# Mutating a minibinder against an Anaerolineae response regulator

The target was a response regulator from Anaerolineae.

Target sequence: MLNQHSRPKRILIVDDEPTLVFFLKQALQEAQLAYVVDGASSGEEALTKLTYNIYDLLVTDLKMPGISGFTLVEVARSLHPTINVILMTAFGSREVQDESEQLKVNGYLIKPFPIAQLQEMIREILMIKELPSPSLTAERNYPPLSPR

Starting binder sequence: SKIMAAFELQKPMIYSRMDRFYPMAKKEGKSKEKGFKKFFKAYLLYFLPGATEEEKKKLRKEFKKMYDEVAAIADQ

Co-folded model of the target and the binder:
């Protein structure tokens, strides 16, 4: 049985645009096999998942219909005091920066951002080193390519 | 160009992602055209940043061909 230190890092991606959730999930799972990436397309769905699952990192959009990203972070920290948080926003203002600092978020991204920037930020926050393994050089798990 | 070269290297990955995306978008109620527009815009912004307007036009044509192929197979 694997100890808790060897378990995959569980990441929750929250954004009300399902296309972005899809792309972020795909990119993060492709980049690191040690991640288990989950998604939610609303703050309400995200709260349900946070209530019933343990996550190491919450990556959430700030502006969503219904529950805002700031409110989601407050509730997530109440449920999981040590959860790491990255905020995503289409708009960087002084007010947004100040609120981010008050919530002590671990990272802050302005959309759109290169995928590599998010990947690197996550590695730094979760303290994961990307090292090739000679015995585990297996291909990433894609579905098969469509025929041409 | 650097962007067009990246696109060529990423083609198999783009097809693979389209193959997974199309059924999801259809389940969300997106028409084929609306799904294509969302896929292309997001991919361009997050995976091929910095494309010129001329490169975007070329890429749109290539992405549309690929997406139509994927959709045709999936709808059979």
């Amino acid at each position: 049985m694997l100890n808790q230190h060897s378990r995959p890092k569980r990441i929750l991606i929250v954004d009300d645009e399902p296309t972005l959730v899809f792309f972020l999930k795909q990119a993060l799972q492709e980049a690191q096999l040690a991640y288990v990436v989950d998604g939610a397309s609303s703050g309400e769905e995200a709260l349900t998942k946070l209530t019933y699952n343990i996550y190491d990192l919450l990556v959430t959009d700030l502006k969503m219909p219904g529950i805002s990203g700031f409110t989601l972070v407050e509730v997530a920290r109440s449920l999981h005091p040590t959860i790491n948080v990255i905020l995503m926003t289409a708009f960087g203002s002084r007010e947004v920066q100040d609120e981010s600092e008050q919530l002590k978020v671990n990272g802050y991204l302005i959309k759109p951002f290169p995928i590599a920037q998010l990947q690197e930020m996550i590695r730094e926050i979760l303290m994961i080193k990307e090292l090739p393994s000679p015995s585990l050089t297996a291909e990433r798990n894609y579905p098969p390519l469509s025929p041409r | 160009s650097k962007i067009m070269a990246a696109f060529e290297l990423q083609k198999p990955m783009i097809y693979s992602r389209m193959d997974r995306f199309y059924p999801m978008a259809k389940k969300e109620g997106k028409s084929k055209e609306k799904g294509f527009k969302k896929f292309f815009k997001a991919y361009l912004l997050y995976f091929l940043p910095g494309a010129t307007e001329e490169e975007k036009k070329k890429l749109r044509k290539e992405f549309k061909k690929m997406y139509d192929e994927v959709a045709a197979i999936a709808d059979q």

All structures and effects on binding described here were computed, not measured.

## Y43R

The first variant put arginine in place of Y43, a residue in the binder's second helix that rested against target F23. Relative to the parent (the best design so far, here the starting one), the mutation was predicted to be very harmful. No reliable binding pose emerged. A flexible, charged side chain was probably a poor substitute for a ring beside a nonpolar phenylalanine, and Y43 stayed.

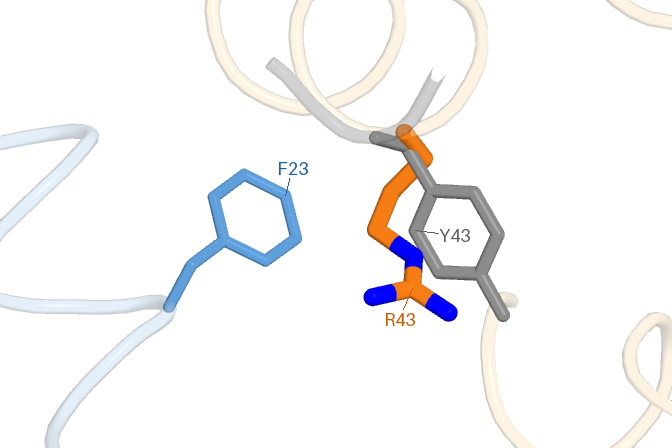
Y43R beside target F23, overlaid on the parent's pose, with the old side chain gray, the new one orange and the target blue. The close-ups each come from a single predicted structure, whose polar contacts are dashed; the description keeps to bonds found in a majority of the models.

## R20Y+Y46F+F47N

In the binder's first helix, R20 touched target F22, hydrogen-bonded to Q26 and formed a salt bridge with E30. In its second, Y46 lay against target L20, P112, F113 and I115, and F47 against target F23, A27 and I115. Mutating them to tyrosine, phenylalanine and asparagine, respectively, brought a large predicted loss, and the parent was retained. The variant could not be placed with confidence. Polar asparagine in a hydrophobic patch was a plausible cause, although this variant could not separate the three effects.

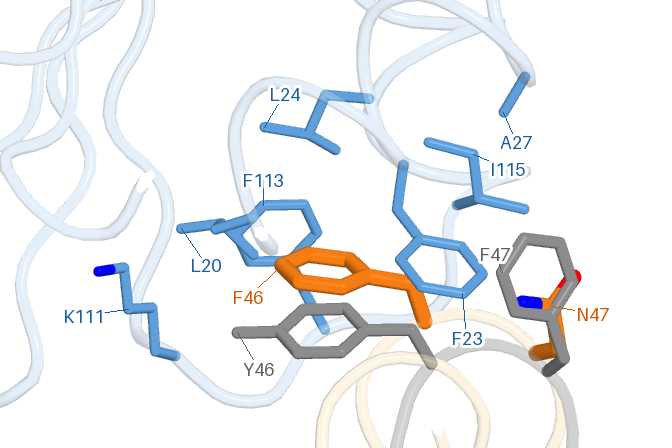
Y46F and F47N with nearby target residues, including L20, F23, A27, F113 and I115.

## F21M

Binder F21, in helix 1, leaned on target T19 and F22. With methionine there, the variant was expected to be a weaker binder and was set aside. Its pose was uncertain. Methionine is hydrophobic too, so the result suggested that the flat, rigid shape of the ring mattered.

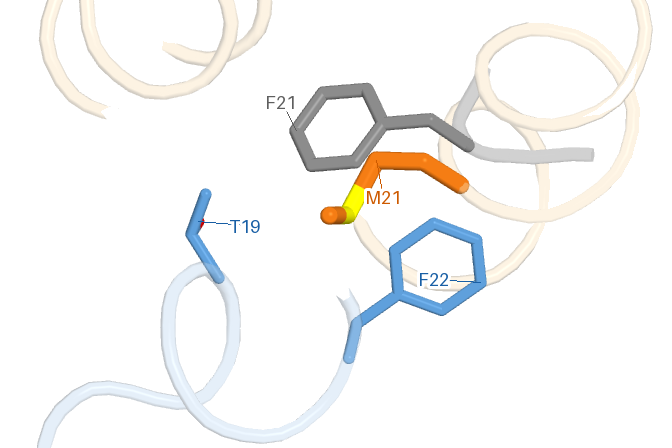
F21M next to target T19 and F22.

## F21Y

The same binder residue, facing target T19 and F22, was next changed to tyrosine. This mutation was predicted to be helpful, and the variant became the parent.

Y21 kept both contacts and added a hydrogen bond to target T19. Elsewhere, binder K38 settled against target E17 and T19, while binder R20 lost its packing against target Q26 and binder Y46 lost a backbone hydrogen bond to target I115. Tyrosine likely suited the site because it offered a ring to the phenylalanine and a hydroxyl to the threonine.

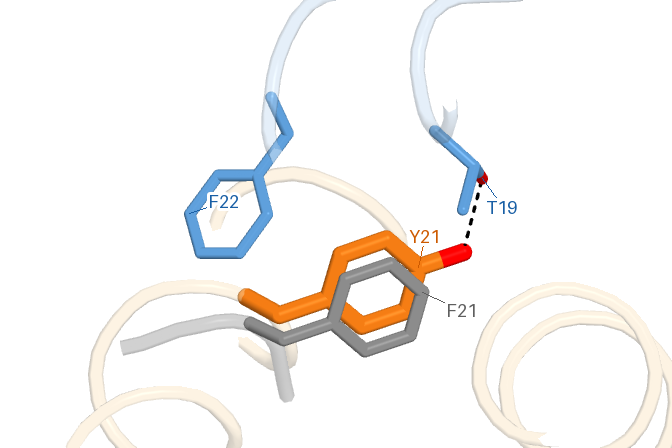
F21Y next to target T19 and F22.

## L45F

Phenylalanine replaced binder L45, which met target P112 from helix 2. The result was a predicted loss, so leucine remained. F45 still touched the same proline and found no further partner. Aromatic rings often stack well on proline, and the contacts did not explain why this one fared worse.

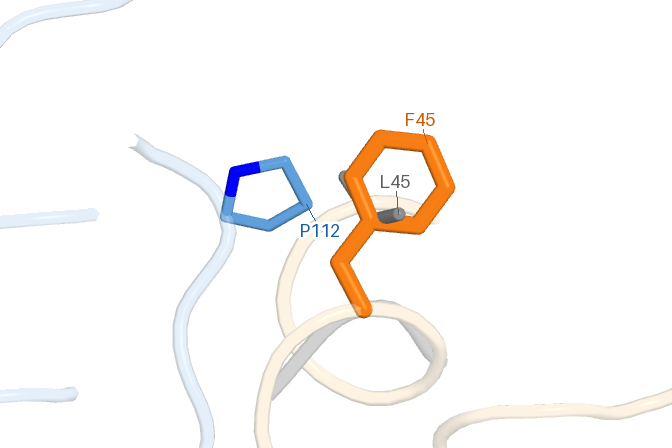
L45F beside target P112.

## F39I+L45F+Y46M

Three residues of the binder's second helix changed together: F39, which touched target F23; L45, which touched target P112; and Y46, which spanned target L20, P112, F113 and I115. The variant was expected to be a much weaker binder and was dropped. It had no dependable pose. L45F had been unfavorable alone, and removing two interface rings may have deepened the damage.

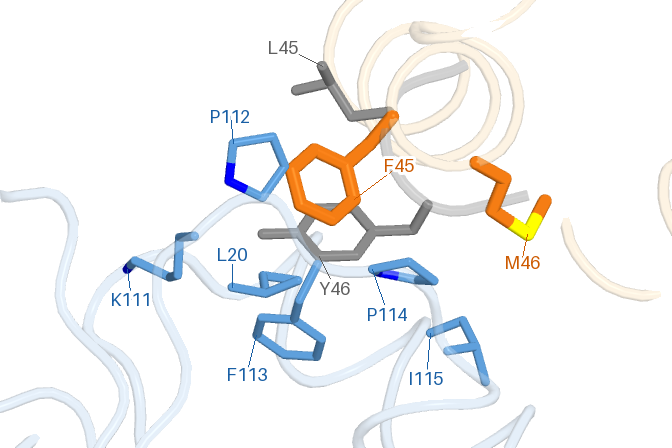
Y46M and L45F overlaid on the parent's pose, near target L20 and K111 through I115.

## M24V+Y46D+F47V

Valine replaced binder M24, a helix 1 neighbor of target F22. At the same time, aspartate and valine replaced binder Y46 and F47, which together covered target L20, F23, A27, P112, F113 and I115. A large predicted loss ruled out the combination, and no convincing complex was obtained. Burying a carboxylate among nonpolar groups is costly, which made Y46D a likely contributor, but the shorter valines could also have weakened the packing.

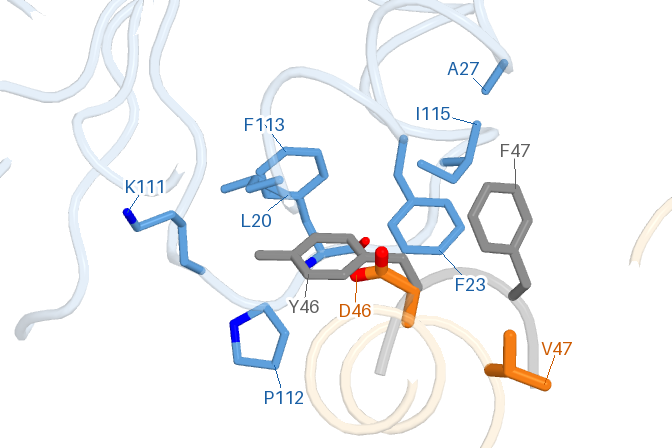
Y46D and F47V overlaid on the parent's pose, with target residues including L20, F23, P112 and I115.

## Y46Q

Here binder Y46 alone was mutated, putting glutamine where the ring had met target L20, P112, F113 and I115. The change was predicted to be severely harmful, and tyrosine was kept. The binding geometry was left unresolved. Glutamine can form hydrogen bonds, but it presumably lacked the broad nonpolar face needed to cover this patch.

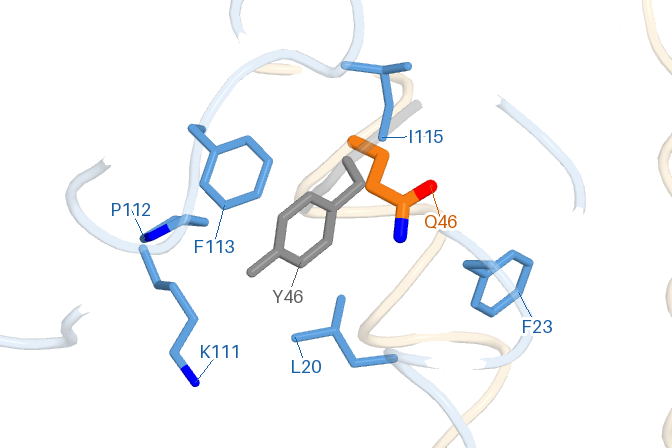
Y46Q overlaid on the parent's pose, among target L20, F23, K111, P112, F113 and I115.

## A42Y

Binder A42, in helix 2, touched only target F23. Exchanging its methyl group for a tyrosine side chain produced a large predicted gain, and the new parent carried F21Y+A42Y.

Y42 reached target E17, T19 and L20 while still touching F23. Alanine had apparently left room that a ring could fill, and tyrosine's mixed character fitted a site with both nonpolar and polar neighbors. A small residue already pointing at the target can be a good place to add bulk.

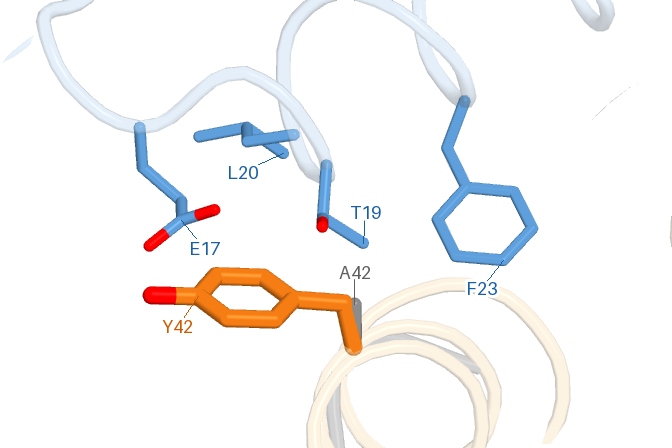
A42Y among target E17, T19, L20 and F23.

## K2P+K27G+E54A

These mutations affected K2 and K27 in the binder's first helix and E54 in its third, none of which made a lasting contact with the target. Together they were predicted to be harmless, but they offered no advantage and were not kept. The new residues did not engage the target either. Proline and glycine can destabilize helices, so the neutral result was no guarantee that the fold was equally stable.

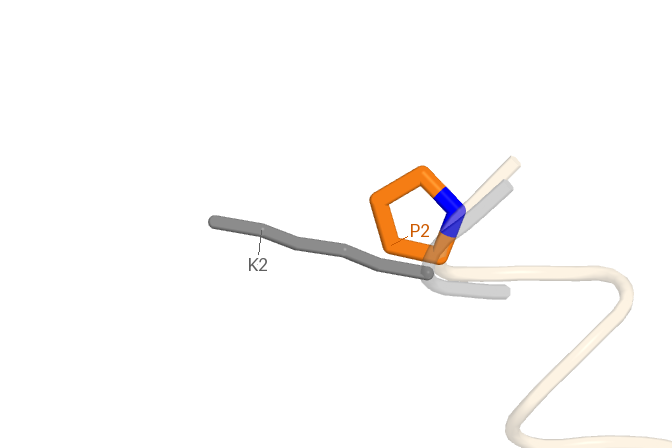
K2P, with no target residue near enough to be drawn.

## F47N

Asparagine was now tried on its own at binder F47, whose ring lay against target F23, A27 and I115. The predicted loss was large, and the parent stood. N47 only grazed target F23, and the binder shifted, bringing its M13 against target Y142. The ring had probably helped anchor the pose. This also supported the suspicion about F47N in the earlier triple mutant, though the parent had since changed.

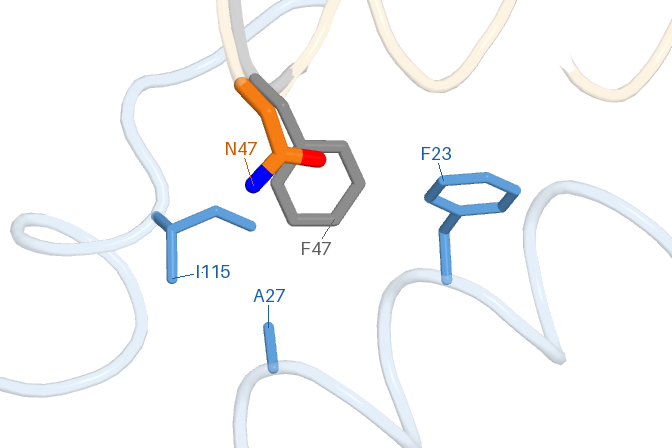
F47N with target F23, A27 and I115.

## R20Y+K38H+F47W

Binder R20, which contacted target F22, Q26 and E30, became tyrosine. Binder K38 in helix 2, which touched target T19 and formed a salt bridge with E17, became histidine. Binder F47, against target F23, A27 and I115, became tryptophan. This set was predicted to be very harmful and was discarded.

Y20 touched target F22 and L145, H38 traded the salt bridge for a hydrogen bond to target E17, and W47 kept the old ring's partners. The pose moved, with binder Y15 and D19 engaging target R148. The two lost salt bridges or the bulk of tryptophan might have been responsible; the added contacts evidently did not compensate.

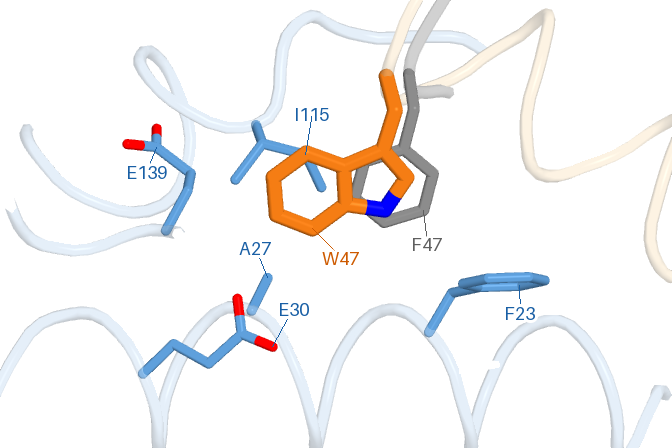
F47W with target F23, A27, E30, I115 and E139.

## R20H

In the parent, binder R20 rested on target F22, with a hydrogen bond to Q26 and a salt bridge to E30. Histidine in its place left predicted binding about the same and was not adopted. H20 retained only the contact with target F22. Arginine's polar interactions therefore seemed to add little, perhaps because water competes well for such groups.

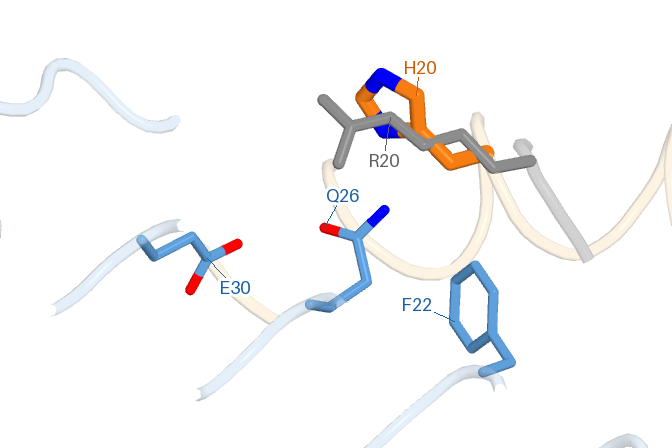
R20H near target F22, Q26 and E30.

## R17H

Binder R17, in helix 1, also formed a salt bridge with target E30. Its mutation to histidine was predicted to be harmless, with no gain to displace the parent. H17 gave up the bridge and lay against target F22, F23 and Q26. Either the new packing offset the lost charge pair, or neither counted for much.

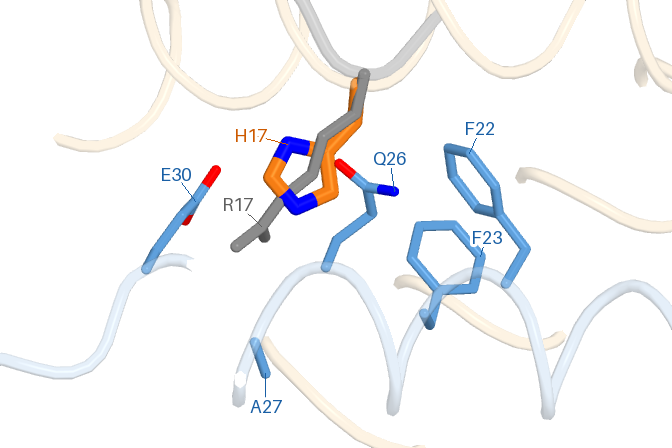
R17H near target F22, F23, Q26, A27 and E30.

## Y21D

Aspartate replaced binder Y21, which touched target F22 and T19 and hydrogen-bonded to the latter. The variant was expected to be a far weaker binder and went no further. No trustworthy pose was found. Together with the methionine, phenylalanine and tyrosine results, this suggested that the position needed a ring first, with a polar group useful as an addition.

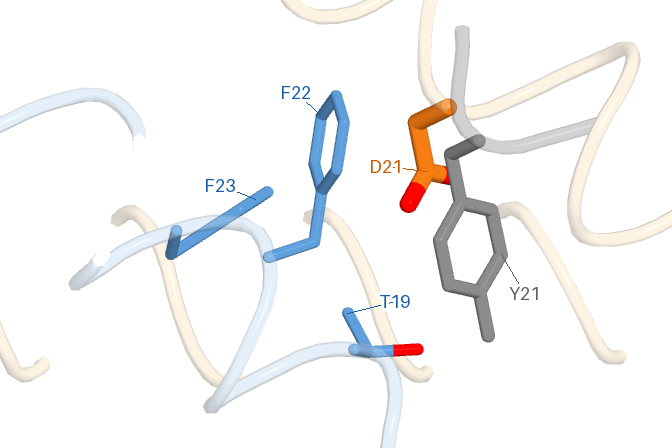
Y21D with target T19, F22 and F23.

## R17Y+R20E+K30W

This variant replaced both binder arginines that paired with target E30: R17 with tyrosine, and R20, also a partner of target F22 and Q26, with glutamate. Tryptophan replaced K30, a binder loop residue that just brushed target T19. The combination gave a predicted gain and became the parent.

Y17 lay against target F23, Q26 and E30 and hydrogen-bonded to that glutamate. E20 preserved the contact with target F22 and the hydrogen bond to Q26, while W30 reached target P18. Added aromatic packing plausibly outweighed the lost salt bridges, but no single mutation could be given the credit.

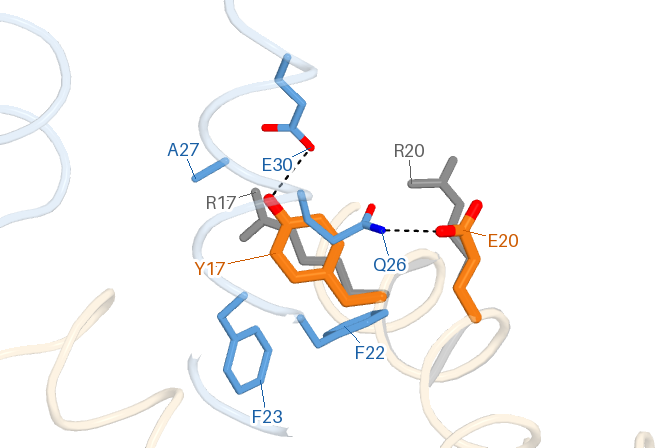
R17Y and R20E with target F22, F23, Q26, A27 and E30.

## E20A

Binder E20, touching target F22 and hydrogen-bonded to Q26, was trimmed to alanine. The mutation was predicted to be harmless, and the parent kept its glutamate. A20 still met target F22 but lost the hydrogen bond. As with R20H, a polar link from this position appeared dispensable.

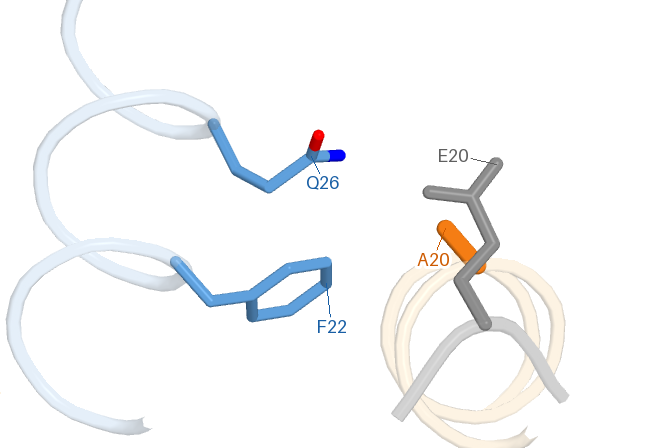
E20A beside target F22 and Q26.

## Y17W+Y21V+W30Y

Three binder aromatics were exchanged: Y17, against target F23, Q26 and E30, for tryptophan; Y21, against target T19 and F22, for valine; and W30, against target P18, for tyrosine. The outcome was a large predicted loss, leaving the parent in place.

W17 touched target F22, F23, Q26 and P143 but made no hydrogen bond to E30. V21 held only target F22, and Y30 touched target P18 and hydrogen-bonded to E17. Binder F47 also lost contact with target I115. Removing the ring at binder position 21 fitted the earlier losses there, although the other mutations may have contributed.

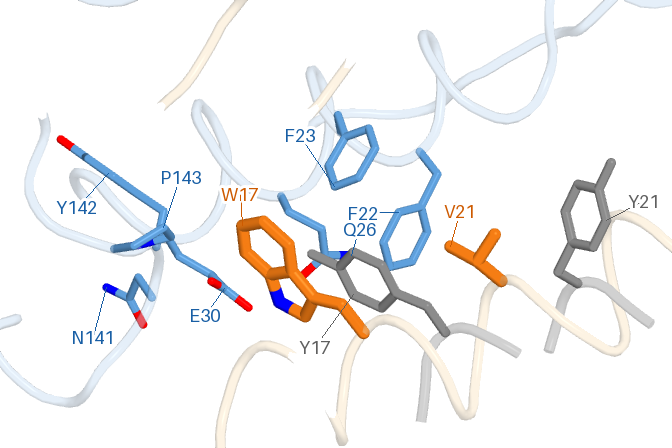
Y17W and Y21V with target residues including F22, F23, Q26, E30 and P143.

## The final design

The best design carried R17Y+R20E+F21Y+K30W+A42Y. It was expected to be a much stronger binder than the starting design, and its interface was modelled with confidence.

Final binder sequence: SKIMAAFELQKPMIYSYMDEYYPMAKKEGWSKEKGFKKFFKYYLLYFLPGATEEEKKKLRKEFKKMYDEVAAIADQ

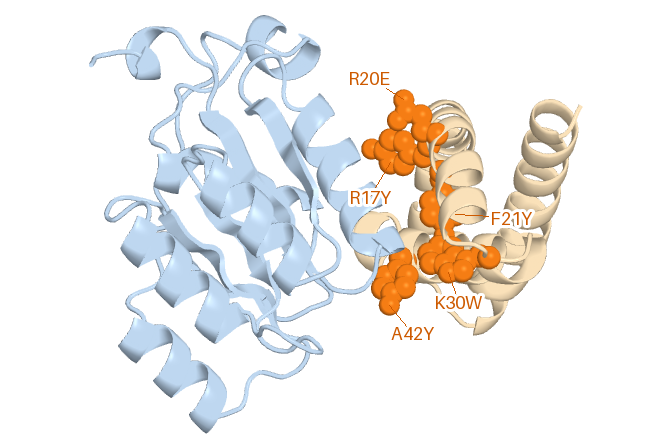
The whole final complex, with the target pale blue, the binder pale orange and the side chains that differ from the start as orange spheres.

## What this target wanted from a binder

The predictions favored aromatic side chains over the target's hydrophobic surface at L20, F22, F23, A27, P112, F113 and I115. On the binder's second helix, Y43, Y46 and F47 appeared to carry the interface, since a single polar or charged replacement at any of them caused a large predicted loss. Tyrosine was strongly preferred to alanine at binder position 42. It was also the best residue tried at binder position 21, where it combined a ring with a hydrogen bond to target T19.

Around this core, binder Y17 and W30 were favored as part of a set with E20, while position 20 tolerated histidine or alanine, each still touching target F22. Binder M24, K38 and F39 were changed only within unfavorable combinations, so their individual importance remained open.

The predictions argued against swapping the core rings for smaller or charged side chains, and against assuming that bulk always helps: leucine outperformed phenylalanine at binder position 45. A larger side chain was most clearly favored where it kept an existing contact and reached additional target surface.